The target was small ribosomal subunit protein uS17c from Mucorales, possibly a single domain of it: MRQNFLGMVVSNAMQKTVKVKVTKTVLHPKVLKHIKTYKNYLVHDENQLCQLGDVVRIETCRPLSKHKHFTVSEIVRSANKGFSSQAPAAAAPSTSSTATSS

The starting design was an antibody Fv, with each chain numbered sequentially: VH: EVQLQQSGAELVKAGASVKLSCPASGLSSYGYSTHWVKQRPEQGLEWIGRINHNHGLTKFDPKFQGKATITADTSSNTAYLQLSSLTSEDTAVYYCARFVTSSLQYWGQGTTLTVSS VL: DIQMTQSSSSFSVSLGDRVTITCKATEDIDQFLAWYQQKPGSAPRLLISGASDLATGVPSRFSGSGSGKDYTLSITSLQTEDVATYYCQQSYGSSYTFGGGTKLEIK

Co-folded model of the target and the binder:
């Protein structure tokens, strides 16, 4: 069965591969409330167009490697202004306070 | 500039098949799929399906399963829609469009298909 | 699969009116919704993506809003060139279904 999911790109550091976090809403069997669960997929990005924070549709494909069974089908939402990009923590020194009150 | 130059109008007999083309120009590698949309005379838009350009995977609205086949040729940047076992219900304008960040941004001009008895 | 309903198939409107067109999904589509305008004899044109993001070149009298299952397209100060049919489309589900369309007609 072919499957497709929406997910957010959380890593694009690998060559032609992105890590996509898929959020699923499921009914919790004991609480009887809908909850969110997450799963990460290694997803093929042939054109290397995906960026961190993009929302993409991924689809099952023939295995491209041992762990890569999905490919990027569409960029459904771009990260340009609609998503937070995470800067490396070391690149944000203004958030640390070294101020000693006088 | 992006252009989707759809093939010309078709007049085809009931029971036959037809293959419509959607060559694209001016489109970079942005956007991974071409979508096909049907519009019967004086009716609304119906989503037929899409094809991913890189690996050829397709998805169809259940209504068009068995009726429509979508293929693509990446070397010519062309997508195709084939319709089989044509009936009068298939008489419509067929649009191709490229999905670019959240929406169908680029549309072809449409191909009119007329199915005669 | 997700169905999109536009409750009014047509509106009779006057120039200068504020017009509101609604679109309802059968399930939460998380603002993955676009609006298109189509004039007779032409392909549809994108107006709004992401429920509220105005496409390039679209006049500011158009706006979109909504969340969950319920979405609206608004046109303030209707112009003659706005006489057209308007469609919503969701891209949340696996089938990217359209609403049935809402046609604006001048009284």
């Amino acid at each position: 069965m072919r499957q497709n999911f929406l997910g957010m790109v959380v890593s694009n550091a690998m060559q032609k591969t992105v890590k996509v976090k898929v959020t699923k809403t499921v009914l919790h069997p004991k609480v009887l409330k809908h909850i969110k669960t997450y799963k990460n997929y290694l997803v093929h990005d042939e054109n290397q167009l995906c960026q961190l924070g993009d929302v993409v549709r991924i689809e099952t494909c023939r295995p491209l490697s041992k762990h890569k069974h999905f490919t990027v089908s569409e960029i459904v939402r771009s990260a340009n202004k609609g998503f937070s990009s995470q800067a490396p923590a070391a690149a944000a020194p203004s958030t640390s306070s070294t101020a000693t009150s006088s | 500039e992006v252009q989707l130059q759809q093939s010309g109008a078709e007049l085809v007999k009931a029971g036959a098949s037809v293959k419509l083309s959607c060559p694209a120009s001016g489109l970079s590698s942005y956007g991974y799929s071409t979508h096909w949309v049907k519009q019967r005379p004086e009716q609304g838009l119906e989503w037929i399906g899409r094809i991913n350009h890189n690996h050829g995977l397709t998805k169809f609205d259940p209504k068009f399963q068995g009726k429509a086949t979508i293929t693509a040729d990446t070397s010519s940047n062309t997508a195709y829609l084939q319709l089989s076992s044509l009936t009068s219900e298939d008489t419509a304008v067929y649009y191709c469009a490229r999905f670019v960040t959240s929406s169908l941004q680029y549309w072809g001009q449409g191909t009119t298909l007329t199915v005669s008895s | 699969d997700i169905q999109m309903t536009q409750s009014s198939s047509s509106f009779s409107v006057s120039l200068g009116d504020r017009v509101t067109i609604t679109c309802k999904a059968t399930e939460d589509i998380d603002q993955f919704l676009a609006w298109y305008q189509q004039k007779p004899g032409s392909a549809p044109r994108l107006l709004i993506s992401g429920a509220s993001d105005l496409a390039t070149g679209v006049p500011s009298r158009f706006s979109g809003s909504g969340s969950g299952k319920d979405y609206t397209l608004s046109i303030t100060s209707l112009q003659t060139e706005d006489v057209a049919t308007y469609y919503c489309q969701q891209s949340y589900g696996s089938s990217y279904t359209f609403g049935g369309g809402t046609k604006l007609e001048i009284k």

All structures were computed, and every verdict on binding came from a prediction of the interface rather than a measurement.

## Variant 1

Combining VH Y32M and T58W with VL F32W was expected to reduce affinity sharply. In CDR-H1, VH Tyr32 had hydrogen-bonded to target Asp45 and lain against Asn47, Leu49 and the strand from Val72 to Ile75. VL Phe32 had covered target Leu6, Val55, Val76 and Arg77, whereas VH Thr58 was peripheral. The variant could not be placed reliably, leaving the cause unresolved, and the starting Fv remained the working design.

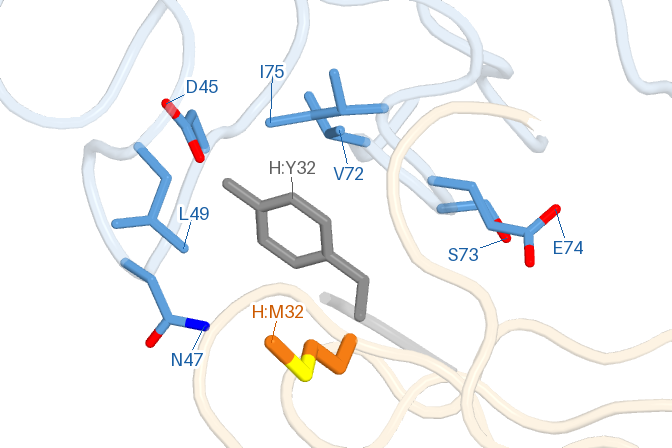
VH Y32M is overlaid on the earlier pose near target Asp45, Asn47, Leu49 and Val72 to Ile75, with the old side chain gray, the new one orange and target residues blue. Only one of the repeated predictions is pictured each time, with dashes for its possible hydrogen bonds; the discussion ignores those that don't recur across predictions.

## Variant 2

With VH S28P and H55F and VL S91D, predicted affinity increased. In CDR-H2, VH His55 had rested only on target Thr71, but phenylalanine also reached His44, Cys61, Arg62 and Leu64, suggesting that this patch suited a nonpolar ring. In CDR-L3, VL Asp91 kept a backbone hydrogen bond to target Arg57 and added contact with Val76. VH Pro28 stayed off the interface. The pose also moved, so credit could not be assigned singly. All three replacements entered the working design.

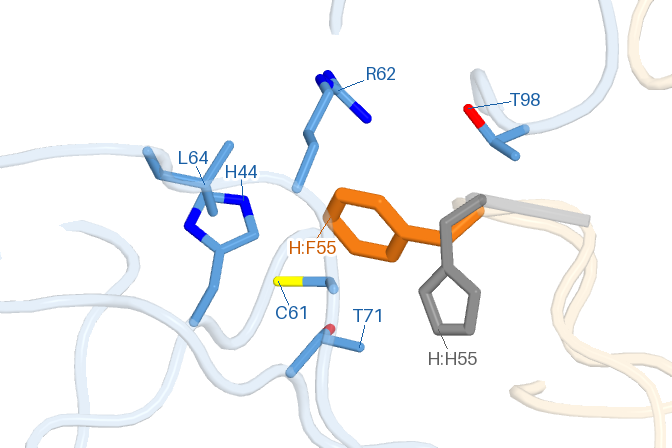
VH H55F is shown in the new pose with target His44, Cys61, Arg62, Leu64 and Thr71.

## Variant 3

VH S29A, F99L and S102G with VL D30E gave a poorer predicted binder, which was set aside. In CDR-H3, VH Phe99 had spanned target Glu74 and Val76, while the smaller leucine reached only Glu74. VL Glu30 lost the backbone hydrogen bond that aspartate had made to target Arg77. These losses may have outweighed a new main-chain hydrogen bond between VH Gly102 and target Ile75.

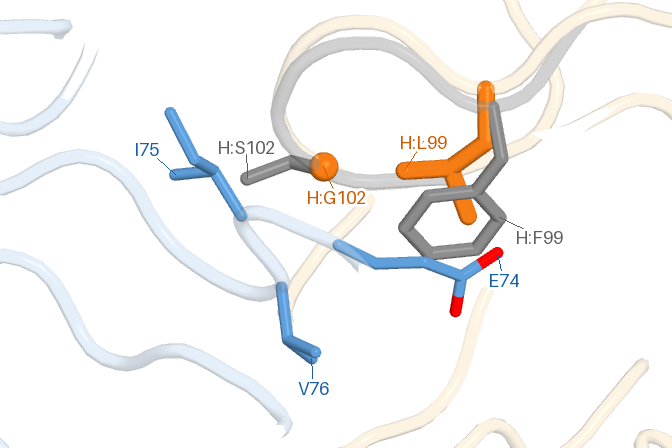
VH F99L and S102G appear beside target Glu74, Ile75 and Val76.

## Variant 4

Predicted affinity decreased with VH S33A and L57Y and VL D53Y, and none was kept. VH Ala33 lacked the hydroxyl needed for serine's hydrogen bond to target Glu74. In CDR-L2, VL Tyr53 still touched target Lys81 but could not form aspartate's salt bridge. VH Tyr57 gained packing against target Arg2, Glu59 and Cys61 and a hydrogen bond to the Arg62 backbone, apparently too little to compensate.

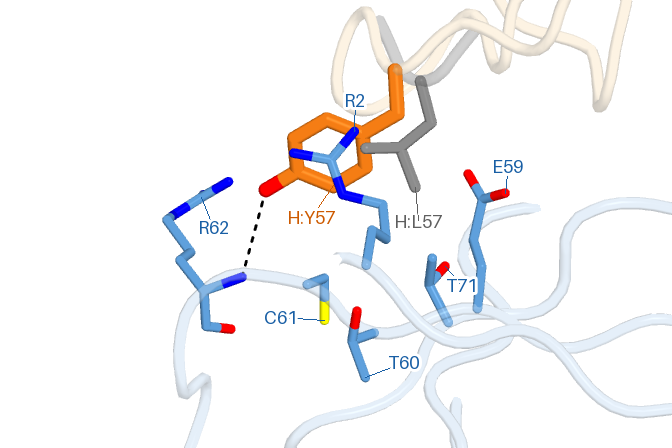
VH L57Y is drawn with target Arg2, Glu59, Cys61 and Arg62.

## Variant 5

The variant carrying VH S29Y, N54Q, L57E and V100W was expected to be a much weaker binder and was dropped. Yet VH Gln54 gained hydrogen bonds to target Glu46 and Thr71, VH Glu57 paired with target Arg2, and VH Trp100 met target Ser85 and Ala87. As the Fv shifted, VL Phe32 exchanged contact with target Arg77 for Leu6. The contacts did not explain so large a decline.

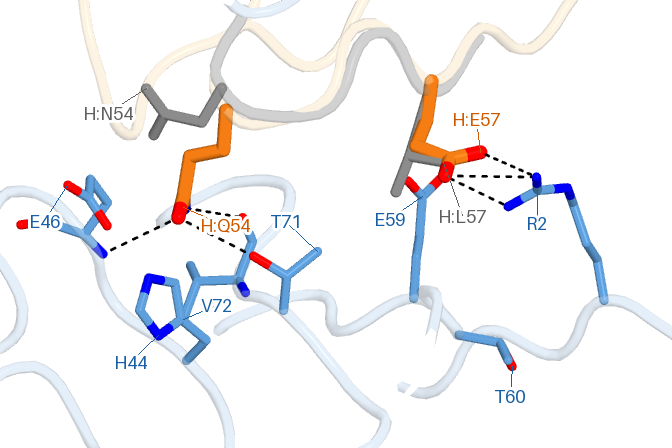
VH N54Q and L57E are shown with target Arg2, Glu46, Glu59 and Thr71.

## Variant 6

Together, VH S29P and S102G and VL Q31E and F32L were expected to enhance affinity. VH Ser102 had only brushed the target, but glycine formed a main-chain hydrogen bond with target Ile75, and neighboring VH Thr101 settled against target Ser78. Glycine's flexibility may have helped CDR-H3 approach the strand, although the same bond had not rescued variant 3.

In CDR-L1, VL Leu32 retained target Val76 and Arg77 while releasing Val55, and VL Glu31 lost a backbone bond to target Arg77. VH Pro29 made no lasting contact. All four replacements were carried forward.

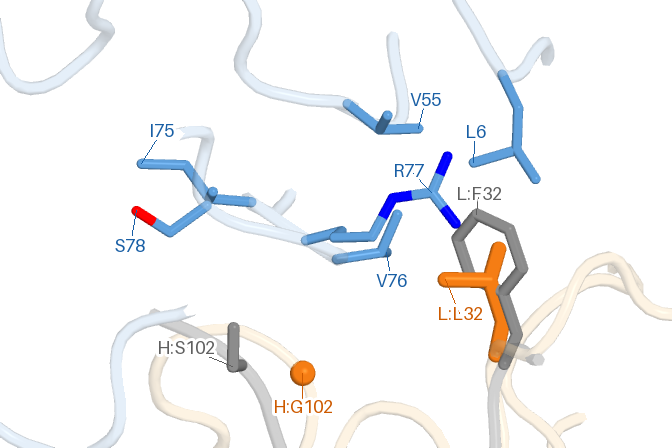
VL F32L and VH S102G appear with target Val55 and Ile75 to Ser78.

## Variant 7

VH L57P and Y106G with VL Y96F lowered predicted affinity greatly and were discarded. Without its hydroxyl, VL Phe96 in CDR-L3 lost tyrosine's hydrogen bonds to target Arg57 and Glu74. The pose changed, and VH Phe55 left target Cys61. Neither replaced VH residue had been in close contact, but proline restricts a backbone and glycine loosens it, so altered loop shapes may have contributed.

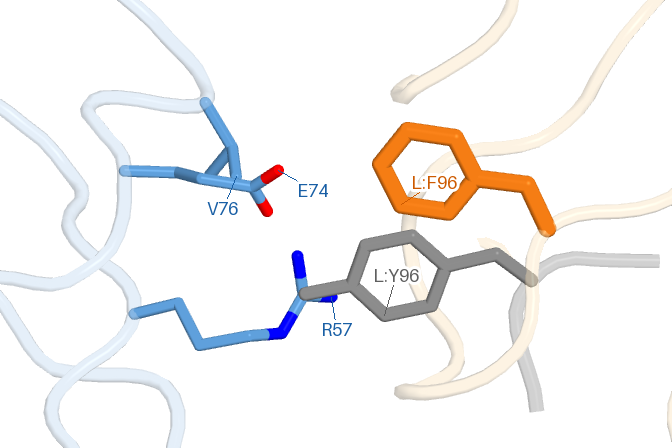
VL Y96F is drawn beside target Arg57, Glu74 and Val76.

## Variant 8

VL D53R and Y96D left predicted affinity about the same, and the working design stood. VL Asp96 gave up all of tyrosine's contacts with target Arg57 and Glu74, while VL Arg53 remained marginal. A new salt bridge between VL Asp91 and target Arg57 may have compensated, despite the nearby negative charge of target Glu74. Losing the tyrosine's hydrogen bonds was therefore unlikely to be the whole explanation for variant 7.

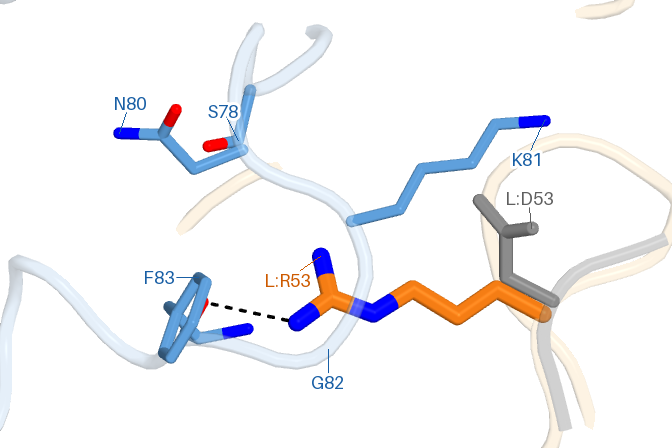
VL D53R is shown with target Ser78 and Asn80 to Phe83.

## Variant 9

VH G31S and F55H with VL L32I and G93S produced a far poorer predicted binder, which was not retained. Restoring VH His55 shrank its footprint to target Thr71 again, supporting the reading of variant 2. However, VL Ile32 also lost leucine's contact with target Arg77. VL Ser93 preserved the backbone bond to target Arg57, and VH Ser31 lay clear of the target.

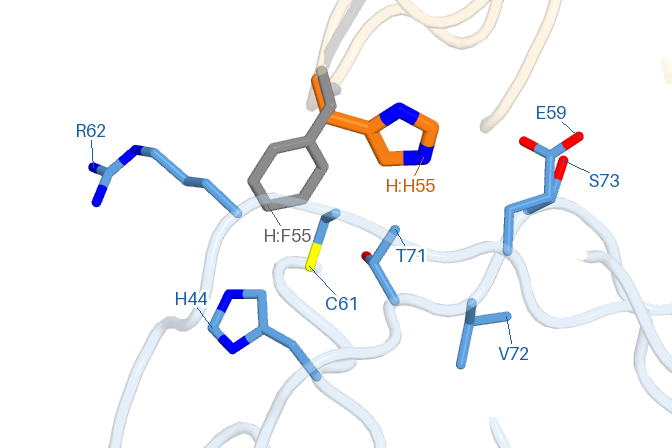
VH F55H appears with target His44, Cys61, Arg62 and Thr71.

## Variant 10

Predicted affinity fell steeply with VH Y30W, S33F, F55L and T101S, so none was adopted. VH Tyr30 had only grazed target Asn47, but the other replacements altered residues that had engaged target Glu74, the Cys61 patch and Ser78. No dependable pose emerged. One possibility was that phenylalanine could not fit where the small VH Ser33 had bonded to target Glu74.

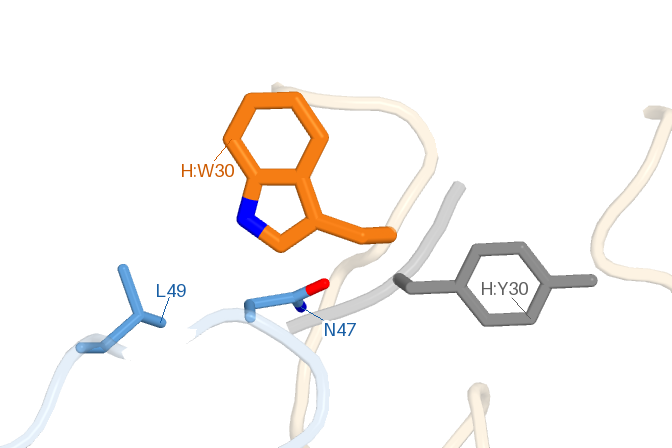
VH Y30W is overlaid on the earlier pose beside target Asn47 and Leu49.

## Variant 11

The pair VH S33R and N52S was expected to reduce affinity greatly and was rejected. VH Ser33 had hydrogen-bonded to target Glu74, and VH Asn52 in CDR-H2 to the backbone of target Val72. Arginine complements glutamate in charge but may have been too long for the space, while serine may have been too short to replace asparagine. The modelled complex was too uncertain to test either idea.

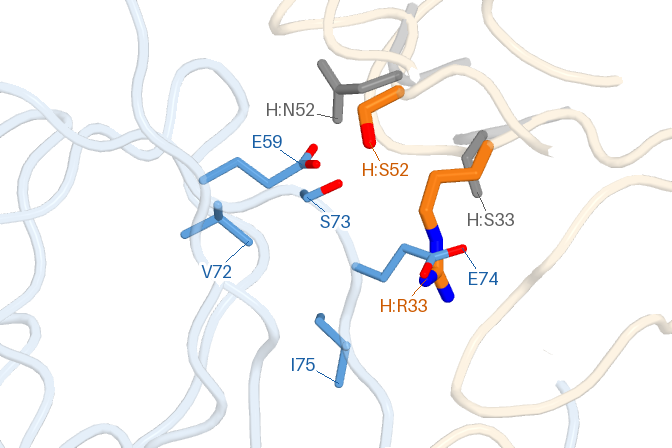
VH S33R and N52S are laid onto the earlier pose with target Glu59 and Val72 to Ile75.

## Variant 12

With VH L57F and F99G and VL D30E and Y92R, the Fv was expected to be a far weaker binder, and the working design was unchanged. No trustworthy pose was found. VH Leu57 had been marginal, but VH Phe99 had covered target Glu74 and Val76, VL Tyr92 had rested on target Leu6, and VL Asp30 had formed a salt bridge with target Arg77. Removing those aromatic rings plausibly cost packing.

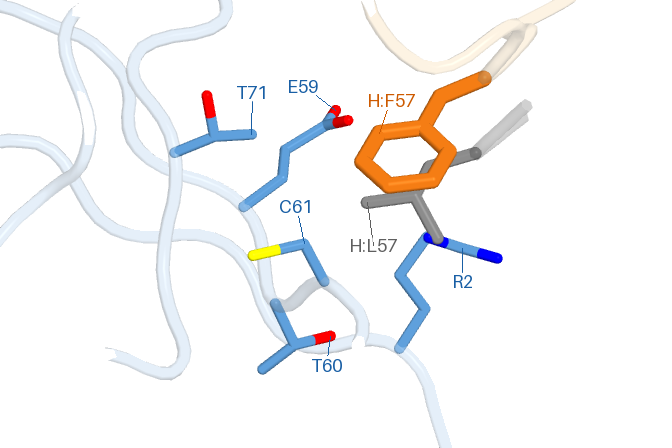
VH L57F is drawn with target Arg2, Glu59, Thr60, Cys61 and Thr71.

## Variant 13

VH N54D with VL S49T and G93F made little difference to predicted affinity, and none was carried forward. VH Asp54 turned glancing contacts into packing against target Glu46 and a hydrogen bond to Asn47. Conversely, VL Phe93 lost glycine's backbone bond to target Arg57, so gain and loss may have cancelled. The framework residue VL Thr49 lay outside the interface.

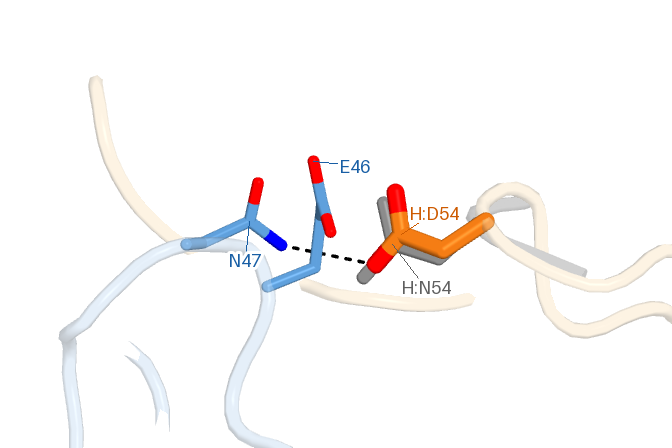
VH N54D appears beside target Glu46 and Asn47.

## Variant 14

VH Y32I and S33T yielded a better predicted binder. Although extensively engaged at the start, VH Tyr32 no longer held any consistent contact in the working design, whereas isoleucine lay against target Ser73. VH Thr33 preserved serine's hydrogen bond and packing with target Glu74. These compact, branched side chains may have fitted CDR-H1 more closely to the strand while keeping a useful hydroxyl. Both joined the working design.

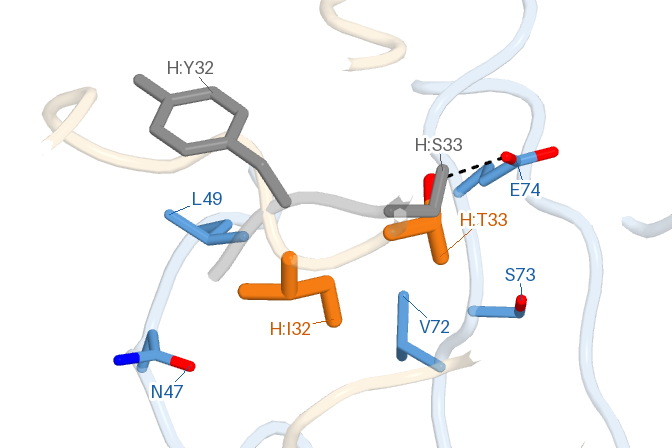
VH Y32I and S33T are shown with target Asn47, Leu49 and Val72 to Glu74.

## Variant 15

VH T33K, R50I and F55E caused a large decrease in predicted affinity and were abandoned. VH Arg50 in CDR-H2 had sat near the like-charged target Arg57, but had also formed a salt bridge with Glu59, which isoleucine could not supply. The other replacements put charges where a small hydroxyl residue had met target Glu74 and a ring had covered the Cys61 patch. Without a reliable pose, these possible causes remained conjecture.

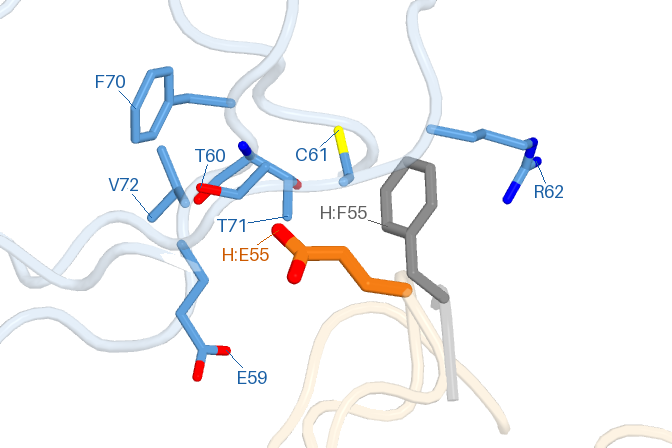
VH F55E is overlaid on the earlier pose with target Glu59 to Arg62 and Phe70 to Val72.

## Variant 16

VL L32K, D91H, Y92H and G93D were expected to give a weaker binder and were not kept. The hydrogen bonds from VL positions 91 to 93 to target Arg57 survived, as backbone bonds can when side chains change. However, VL Lys32 brought a positive charge near target Arg77, and VL His92 lost tyrosine's contact with target Leu6. The lysine reached that leucine instead, but perhaps did not offset the repulsion.

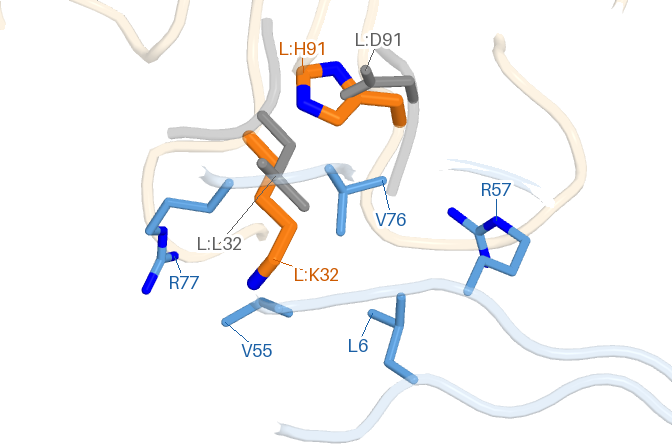
VL L32K and D91H appear with target Leu6, Arg57, Val76 and Arg77.

## Variant 17

Predicted affinity decreased with VH F55L and VL S94G, leaving the working design in place. VH Leu55 held target Cys61 and Thr71 but no longer reached His44, Arg62 or Leu64. VL position 94 only skimmed target Arg57 before and after. The lost ring was thus the likelier cause, suggesting that hydrophobicity alone was insufficient at this patch.

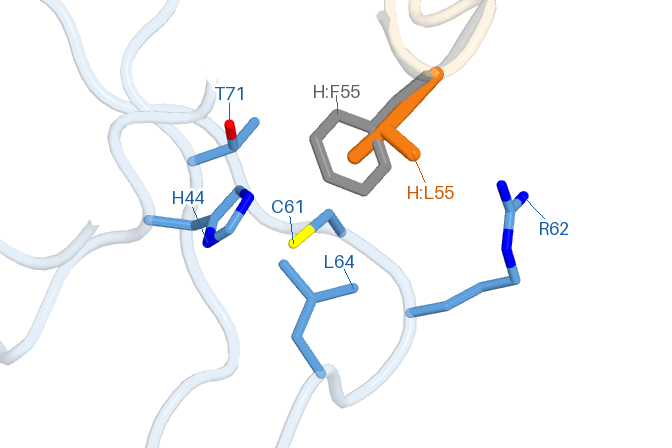
VH F55L is drawn with target His44, Cys61, Arg62, Leu64 and Thr71.

## Variant 18

VH Y30T, T33L, N54Q and F55N made a much poorer predicted binder and were not adopted. In the working design, VH Tyr30 had touched target Leu49, while VH Thr33 and Asn54 had hydrogen-bonded to target Glu74 and Asn47, respectively. The variant had no convincing pose, but losing both the threonine hydroxyl and the VH Phe55 ring offered a plausible explanation.

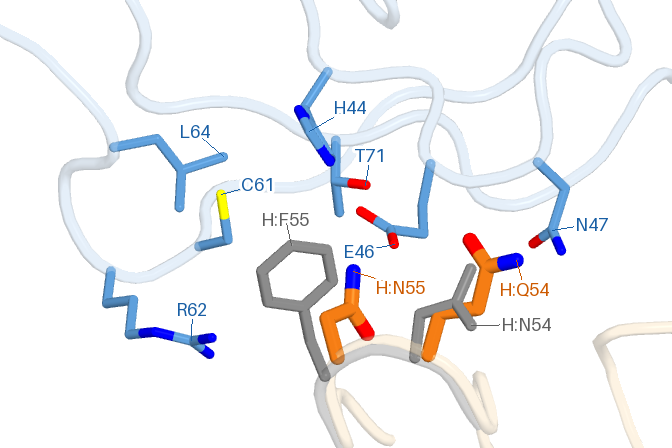
VH F55N and N54Q are laid onto the earlier pose with target His44, Glu46, Asn47, Cys61 and Thr71.

## The resulting design

Variant 14 was the best overall and was expected to be a far stronger binder than the starting Fv. It carried VH S28P, S29P, Y32I, S33T, H55F and S102G with VL Q31E, F32L and S91D.

Its sequence was: VH: EVQLQQSGAELVKAGASVKLSCPASGLPPYGITTHWVKQRPEQGLEWIGRINHNFGLTKFDPKFQGKATITADTSSNTAYLQLSSLTSEDTAVYYCARFVTGSLQYWGQGTTLTVSS VL: DIQMTQSSSSFSVSLGDRVTITCKATEDIDELLAWYQQKPGSAPRLLISGASDLATGVPSRFSGSGSGKDYTLSITSLQTEDVATYYCQQDYGSSYTFGGGTKLEIK

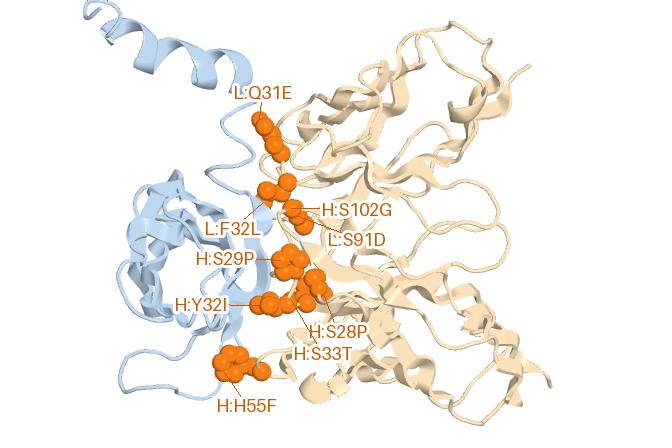
The final complex is shown with the target pale blue, the binder pale orange and side chains differing from the start as orange spheres.

Because replacements always came in groups, each positional preference was an inference. The predictions most consistently favored phenylalanine at VH 55, spread across target His44, Cys61, Arg62, Leu64 and Thr71, and a small hydroxyl residue at VH 33, bonded to target Glu74. Along the same target strand, the favored design placed a compact VH Ile32 against Ser73, an aromatic VH Phe99 over Glu74 and Val76, and the VH Gly102 backbone beside Ile75, with hydrogen bonds from VH His35 and Asn52.

Around this core, the predictions favored keeping complementary charges, VH Arg50 with target Glu59 and VL Asp30 with target Arg77, along with nonpolar VL Leu32 against target Val76 and aromatic VL Tyr92 against target Leu6. Target Arg57 was held by the CDR-L3 backbone and VL Tyr96, although that tyrosine was dispensable in one setting. The predictions disfavored variants with bulky or charged residues at VH 33, smaller or polar residues at VH 55, no ring at VH 99, or a positive charge at VL 32, and they did not reliably reward extra contacts at the rim.